Mutating a nanobody against a Bacteroidota beta-hydroxyacid dehydrogenase

The target is a 3-hydroxyisobutyrate dehydrogenase-like beta-hydroxyacid dehydrogenase from Bacteroidota, or possibly one domain of it: MLENLGQGIVDFGEGAGANVVKIAGNFMIMASMEMMAEAYTLAEKSGVDRLKVAEFFGATLFNAPIFQNYGKLIASKQYEPVGFKSKLGLKDARLAFKLSQQTETPMPVVNTVHNRLLSAVAKGWGETDWVEGVGRGVCEDAGV

The starting binder is a 112-residue nanobody: EVQLVESGGGLVQAGGSLRLSCVASGIKFGFLVRAWYRQPPGNERDWVATIKWDETDYADSVKGRFTVSRDNAKNTLYLQMNSLEPEDTATYYCWDQLYIIWGQGTLVTVSS

Modelled complex:
């Protein structure tokens, strides 16, 4: 099975190899959402316009669709419509953690995203979009 | 420029089947999260199904009757709709979450 990964087609074969790449990719996306949510919340709490910060970084250091577009959703706190549920994001975080254990690959960041999404589901947000599960969680932790 | 174009809608009798297509242009190769929504006449858009990679999720009202699939080579998302009911009458929209973009919609009418 061929998988499209960003701007090209890269063949990782079928089965285990392709599954590893999906797990790693989902981890990177969730970690990126947490990182952006924390950075934009820091900006807001410091009296800086979080939308301007997100636009600046999306146009410069982080010029990729995840940062440009998920960053916009996080910075604006506009999480609708639902694309991918928070409870499914939690499942993906668990898959990444399980693989890290099986391969003895330390992944400290996976603990953060796992607990973030676990917290979202525990708060009754399992049916919300995974960008909301992360973004709203960070904001509430910081009192905004 | 990223665009989504839905097709395959039409009039069908209850119990029938339709297959909708959503063709994307301006996206290099593939998509991350893509979903089908539907807007019944006079109502808000309701979520129908999502696909991410090969993982799928469905609204309870369509589970077991609708199947979402993708053809990455054609950059196309499909919605196979079986055992259609009059309540499935709606304009069906393709949504791409990564690019934050909707298609124009395709009308499905299910007559009794």

The site combines target helices, carrying K22, N26, P65, Y70 and D92, with a loop running from P81 to K85. All three of the binder's CDR loops and part of its framework meet this surface. Numbering is sequential along each chain and follows no antibody scheme. All structures and binding outcomes here are computed, not measured.

The first design changes two CDR2 aspartates. Binder D54 forms a salt bridge with target K22, while D57 pairs with target K85 and rests against L88. Would D54→N with D57→E be considered affinity-maturing?

Prediction: No, it erodes affinity severely. No reliable binding arrangement emerges. Removing one charge and moving another outward may disrupt both salt bridges, but the effects cannot be separated.

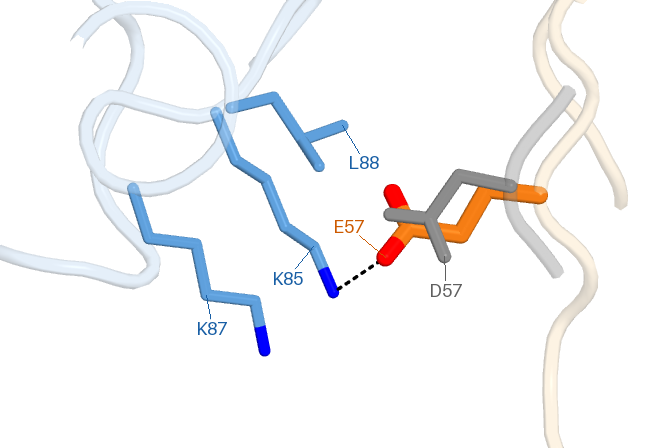
D57→E is shown with the old side chain gray, the new one orange, and target K85, K87 and L88 blue. Only one of the repeated predictions is pictured each time, with dashes for its possible hydrogen bonds; only those that persist from model to model count as bonds in the text.

In CDR1, binder F29 lies against target G8. Would the F29→I design bind more weakly or more strongly than the running best, still the starting sequence?

Prediction: More strongly, most likely, and it becomes the running best. Isoleucine only grazes target E3, N4 and P65, and binder T50 stops packing against target G83. These contacts do not explain the gain.

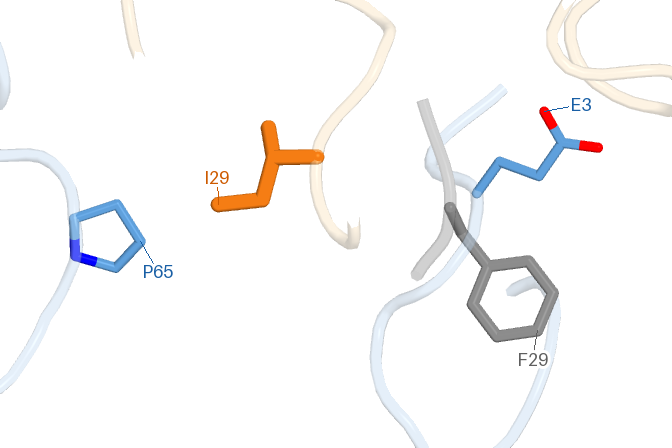
F29→I is shown near target E3 and P65, with the old binder laid onto the new pose.

Binder D57 in CDR2 still pairs with target K85 and touches L88. Is D57→Y a good or bad idea for binding?

Prediction: Bad idea; binding drops sharply. The binder has no dependable placement. A bulky, neutral ring probably cannot replace a small acid beside the lysine.

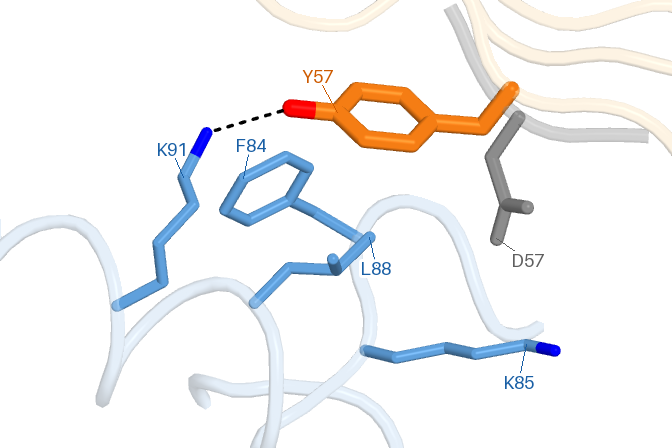
D57→Y is shown with target F84, K85, L88 and K91.

Binder I29 in CDR1 skims target E3, N4 and P65. Is I29→Y likely to harm binding?

Prediction: Yes, likely harmful. Tyrosine settles against target P65, and binder W95 gains contact with target G83. Since isoleucine beats both phenylalanine and tyrosine, this position may prefer a smaller, nonaromatic side chain.

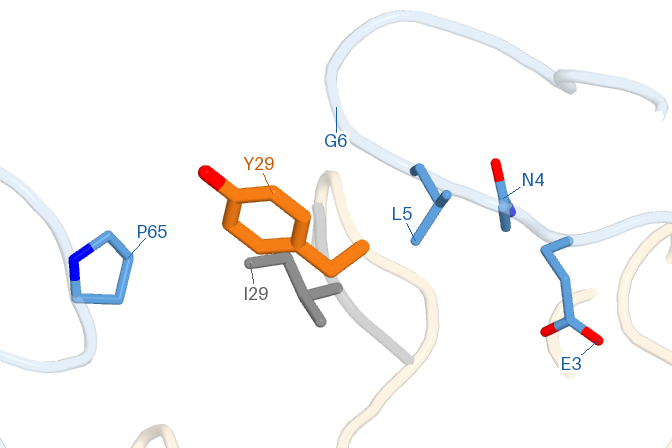
I29→Y is shown with target E3 through G6 and P65.

Next door, binder K28 brushes target E3, N4 and L5. If you were deciding whether to order K28→T, would you expect better or worse binding than the running best?

Prediction: Worse; binding drops. Threonine hydrogen-bonds to the backbone of target N4 and lies against N4, L5 and G6. The closer contact leaves the loss unexplained.

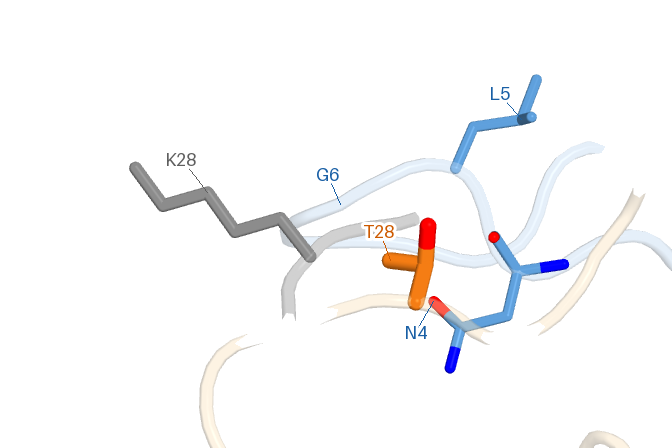
K28→T is shown with target N4, L5 and G6.

Another design puts a ring in place of binder K28, with its faint contact to target E3, N4 and L5. Is K28→Y a gain, a loss or a wash?

Prediction: A large loss. Tyrosine finds no stable partner, and binder L32 loses target I29, although binder W95 gains target G83. Both replacements fare worse than lysine, whose charge or flexibility may suit this loop.

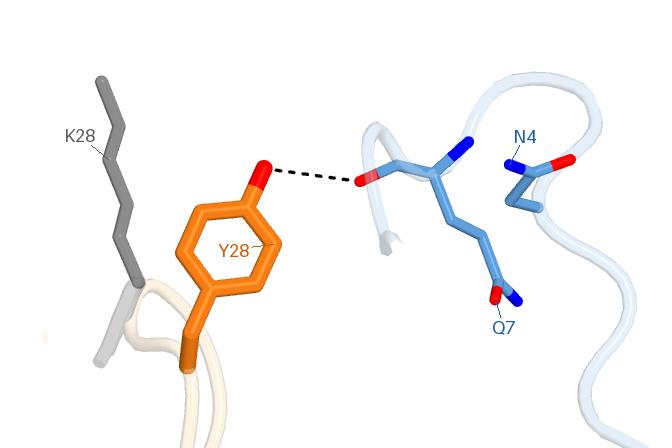
K28→Y is shown with target N4 and Q7.

Binder D57 contacts target K85 and L88. In CDR3, L98 sits against target P65, I66 and Y70, and its backbone hydrogen-bonds to N69. Would D57→G with L98→M mature affinity?

Prediction: No, it erodes affinity greatly, leaving no convincing complex. Glycine removes the acid and loosens the backbone, while methionine reshapes a hydrophobic contact. Either could be responsible.

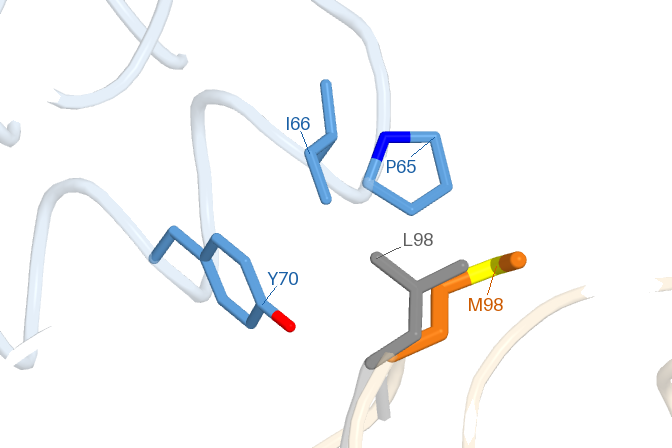
L98→M is shown with target P65, I66 and Y70.

Binder Q97 in CDR3 hydrogen-bonds to target Y70, D129 and W130, and also leans on Y70. Would Q97→M bind more weakly or more strongly than the running best?

Prediction: Far more weakly, most likely. The bound arrangement becomes uncertain. Methionine is similar in size but lacks the amide, suggesting that this spot needs hydrogen bonding.

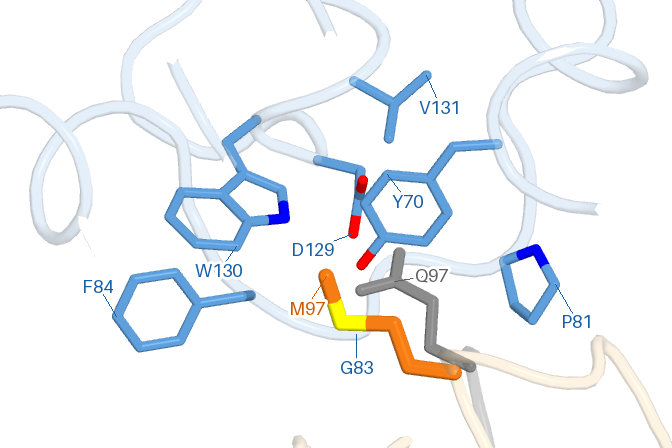
Q97→M is shown among target residues including Y70, D129 and W130.

Binder L32 in CDR1 touches target I29, and binder D54 pairs with target K22. Is combining L32→I and D54→N a good or bad idea?

Prediction: Bad idea; binding drops steeply. Neither new residue holds a contact, though binder F31, D57 and W95 gain packing against target L5, K85 and G83, respectively. The lost salt bridge is a plausible cause, but this pair alone cannot establish that.

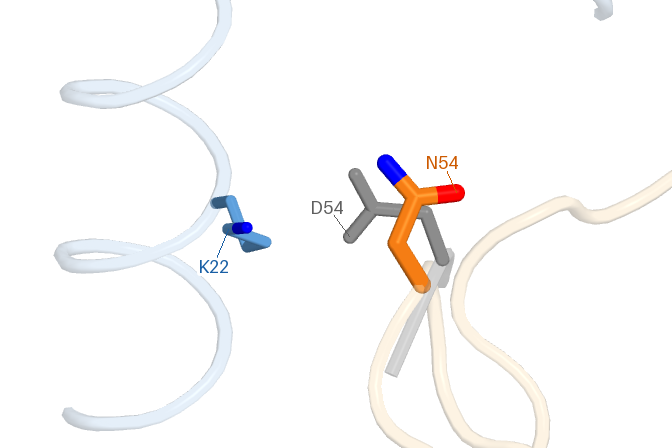
D54→N is shown with target K22.

Binder I27 in CDR1 just reaches target N4, while T50 in CDR2 hydrogen-bonds to the backbone of target G83. Is I27→Y with T50→L likely to be harmful?

Prediction: Yes, likely very harmful. No well-defined complex results. Leucine lacks the hydroxyl for that hydrogen bond, though the added tyrosine bulk could also be at fault.

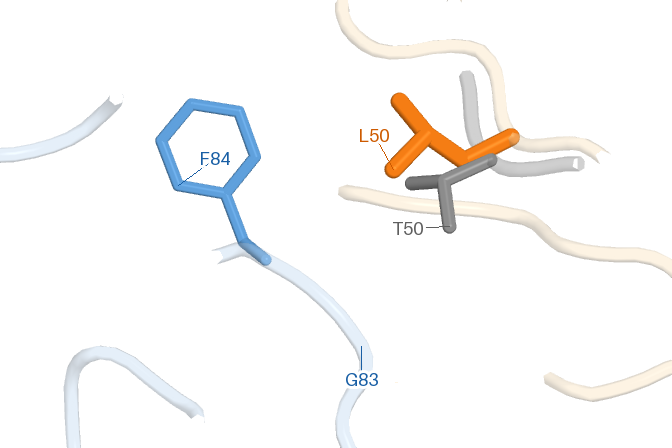
T50→L is shown with target G83 and F84.

Binder I29 grazes target E3, N4 and P65, and I100 in CDR3 rests on target N69 and L73. Before ordering I29→V with I100→L, should you expect better or worse binding?

Prediction: Better; binding improves, and both mutations enter the running best. Valine brushes target G6, leucine keeps the same partners, and binder L98 loses contact with target Y70. A subtle change of fit may help, but neither mutation can be credited alone.

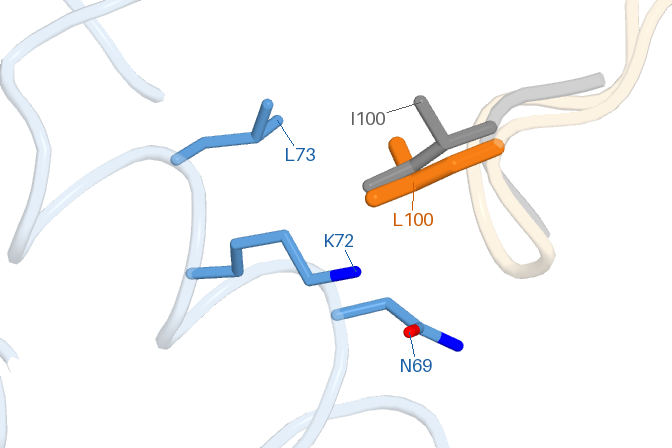
I100→L is shown with target N69, K72 and L73.

Binder L32 in CDR1 lies against target I29. Is L32→I by itself a gain, a loss or a wash?

Prediction: A wash, so leucine stays. Isoleucine keeps the same hydrophobic contact. This points to D54→N as the likelier cause of their joint loss, although the background sequence now differs.

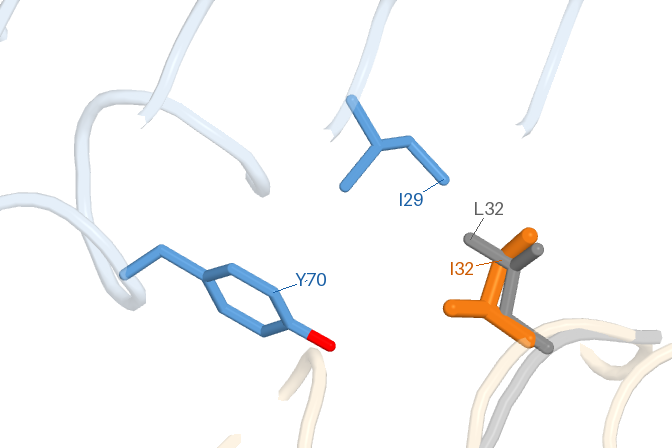
L32→I is shown with target I29 and Y70.

In CDR3, binder Y99 rests on target P65. Would Y99→G count as an affinity-maturing mutation?

Prediction: No, it erodes affinity. Glycine makes only glancing contact with target N69. Aromatic rings pack well against proline, so losing that surface probably matters, as may the extra loop flexibility.

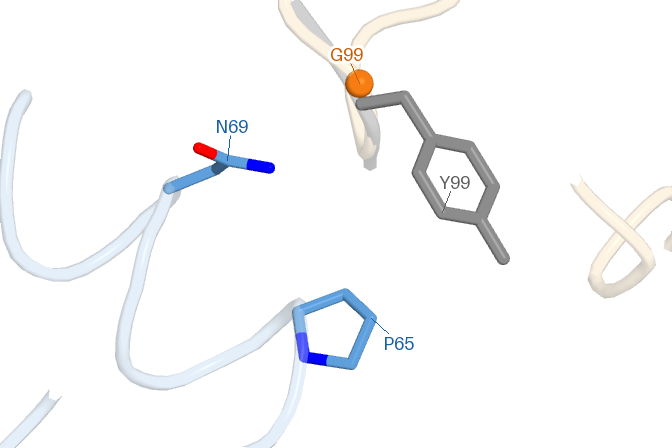
Y99→G is shown with target P65 and N69.

Binder V33 in CDR1 fits against target G83 and F84. Would V33→I bind more weakly or more strongly than the running best?

Prediction: More weakly, most likely. Isoleucine keeps both partners and reaches target W130, but binder Q97 loses its hydrogen bond to W130 while gaining contact with G83. The extra carbon may crowd that polar network.

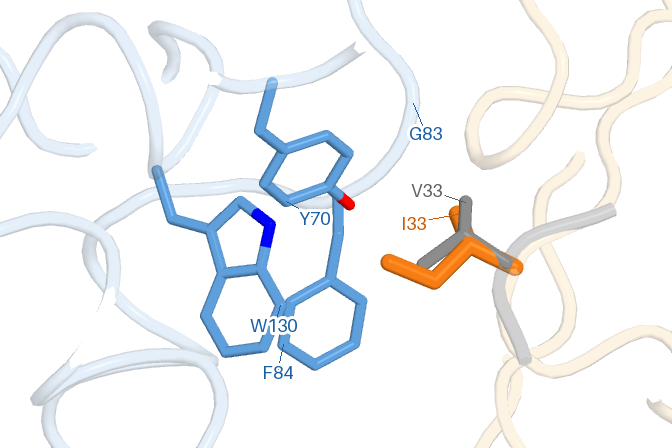
V33→I is shown with target Y70, G83, F84 and W130.

Binder E55 in CDR2 touches target F84 and forms a salt bridge with K91, but sits near the like-charged D92. Is E55→V a good or bad idea?

Prediction: Neither, really. Binding holds steady, and glutamate stays. Valine has no lasting contact, while binder T50 and W95 gain packing against target G83. Losing attraction and repulsion together may roughly balance out.

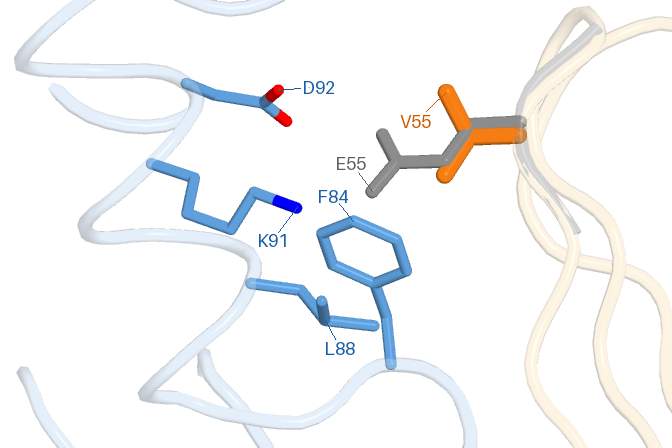
E55→V is shown with target F84, L88, K91 and D92.

Binder K52 in CDR2 hydrogen-bonds to target N26, lies against F84 and W130, and forms a salt bridge with D92. Is K52→N likely to harm binding?

Prediction: No, likely beneficial, and it joins the running best. Asparagine retains only target F84, but binder V33, T50 and W53 gain packing against target W130, G83 and G25, respectively. A shorter, neutral residue may let its neighbors settle closer and avoid the cost of burying a charge.

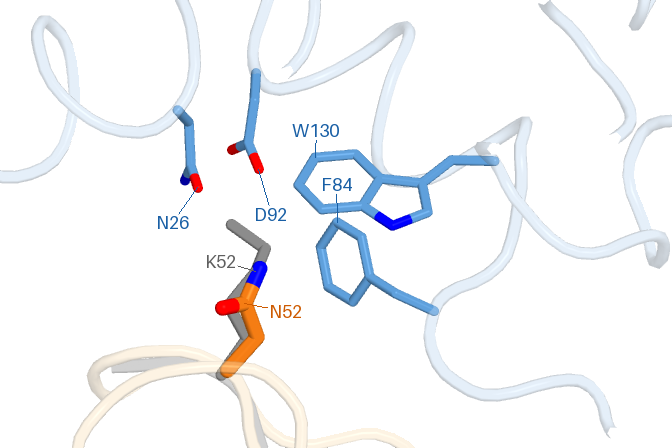
K52→N is shown with target N26, F84, D92 and W130.

Binder L98 in CDR3 now contacts target P65, I66 and Y70, with a backbone hydrogen bond to N69. Is L98→Y a gain, a loss or a wash?

Prediction: A large loss. Tyrosine keeps those partners except Y70. Binder E55 gains a salt bridge with target K22, but binder L32, V33 and T50 lose packing against target I29, W130 and G83, respectively. The larger ring may shift the whole binder.

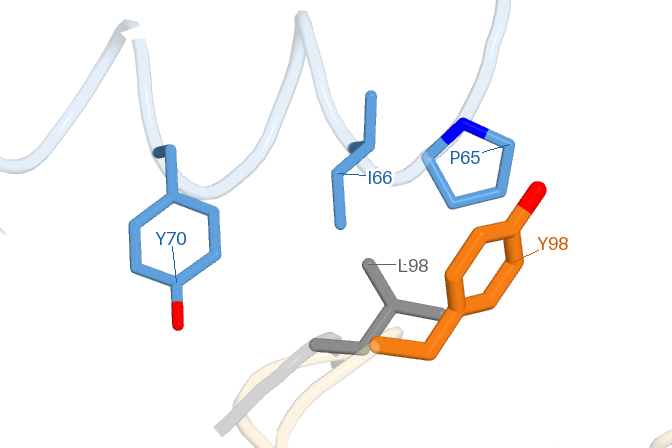
L98→Y is shown with target P65, I66 and Y70.

The best design overall carries F29→V, K52→N and I100→L. Its interface is confidently modelled, and it is predicted to bind far better than the start: EVQLVESGGGLVQAGGSLRLSCVASGIKVGFLVRAWYRQPPGNERDWVATINWDETDYADSVKGRFTVSRDNAKNTLYLQMNSLEPEDTATYYCWDQLYLIWGQGTLVTVSS

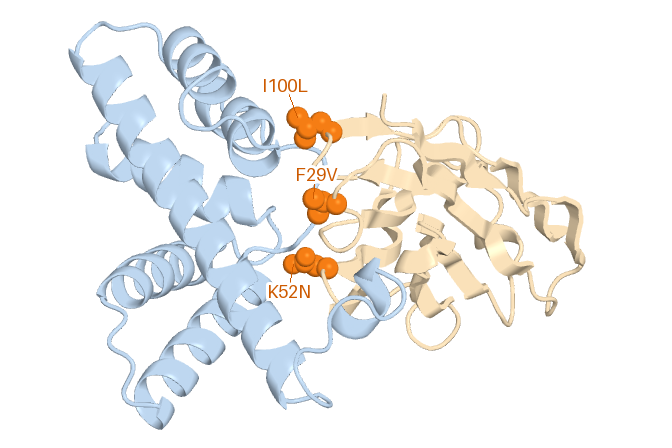
The final complex shows the target in pale blue, the binder in pale orange, and the side chains that differ from the start as orange spheres.

Against this target, the predictions favor aspartates at binder positions 54 and 57, facing target K22 and K85, and glutamine at 97 to bond with target Y70, D129 and W130. Along the target helix from P65 to L73, they favor binder L98 and Y99, with an aliphatic residue at 100. Binder V33 and T50 meet the target loop, as do the unvaried framework aromatics Y37, W47, W95 and W102.

The predictions also favor asparagine over lysine at binder position 52, lysine at 28, and a compact aliphatic residue at 29, while 32 and 55 tolerate the replacements tried. They argue against removing the key acids or hydrogen-bonding groups, and against adding bulk at 33 or 98, even when new contacts appear.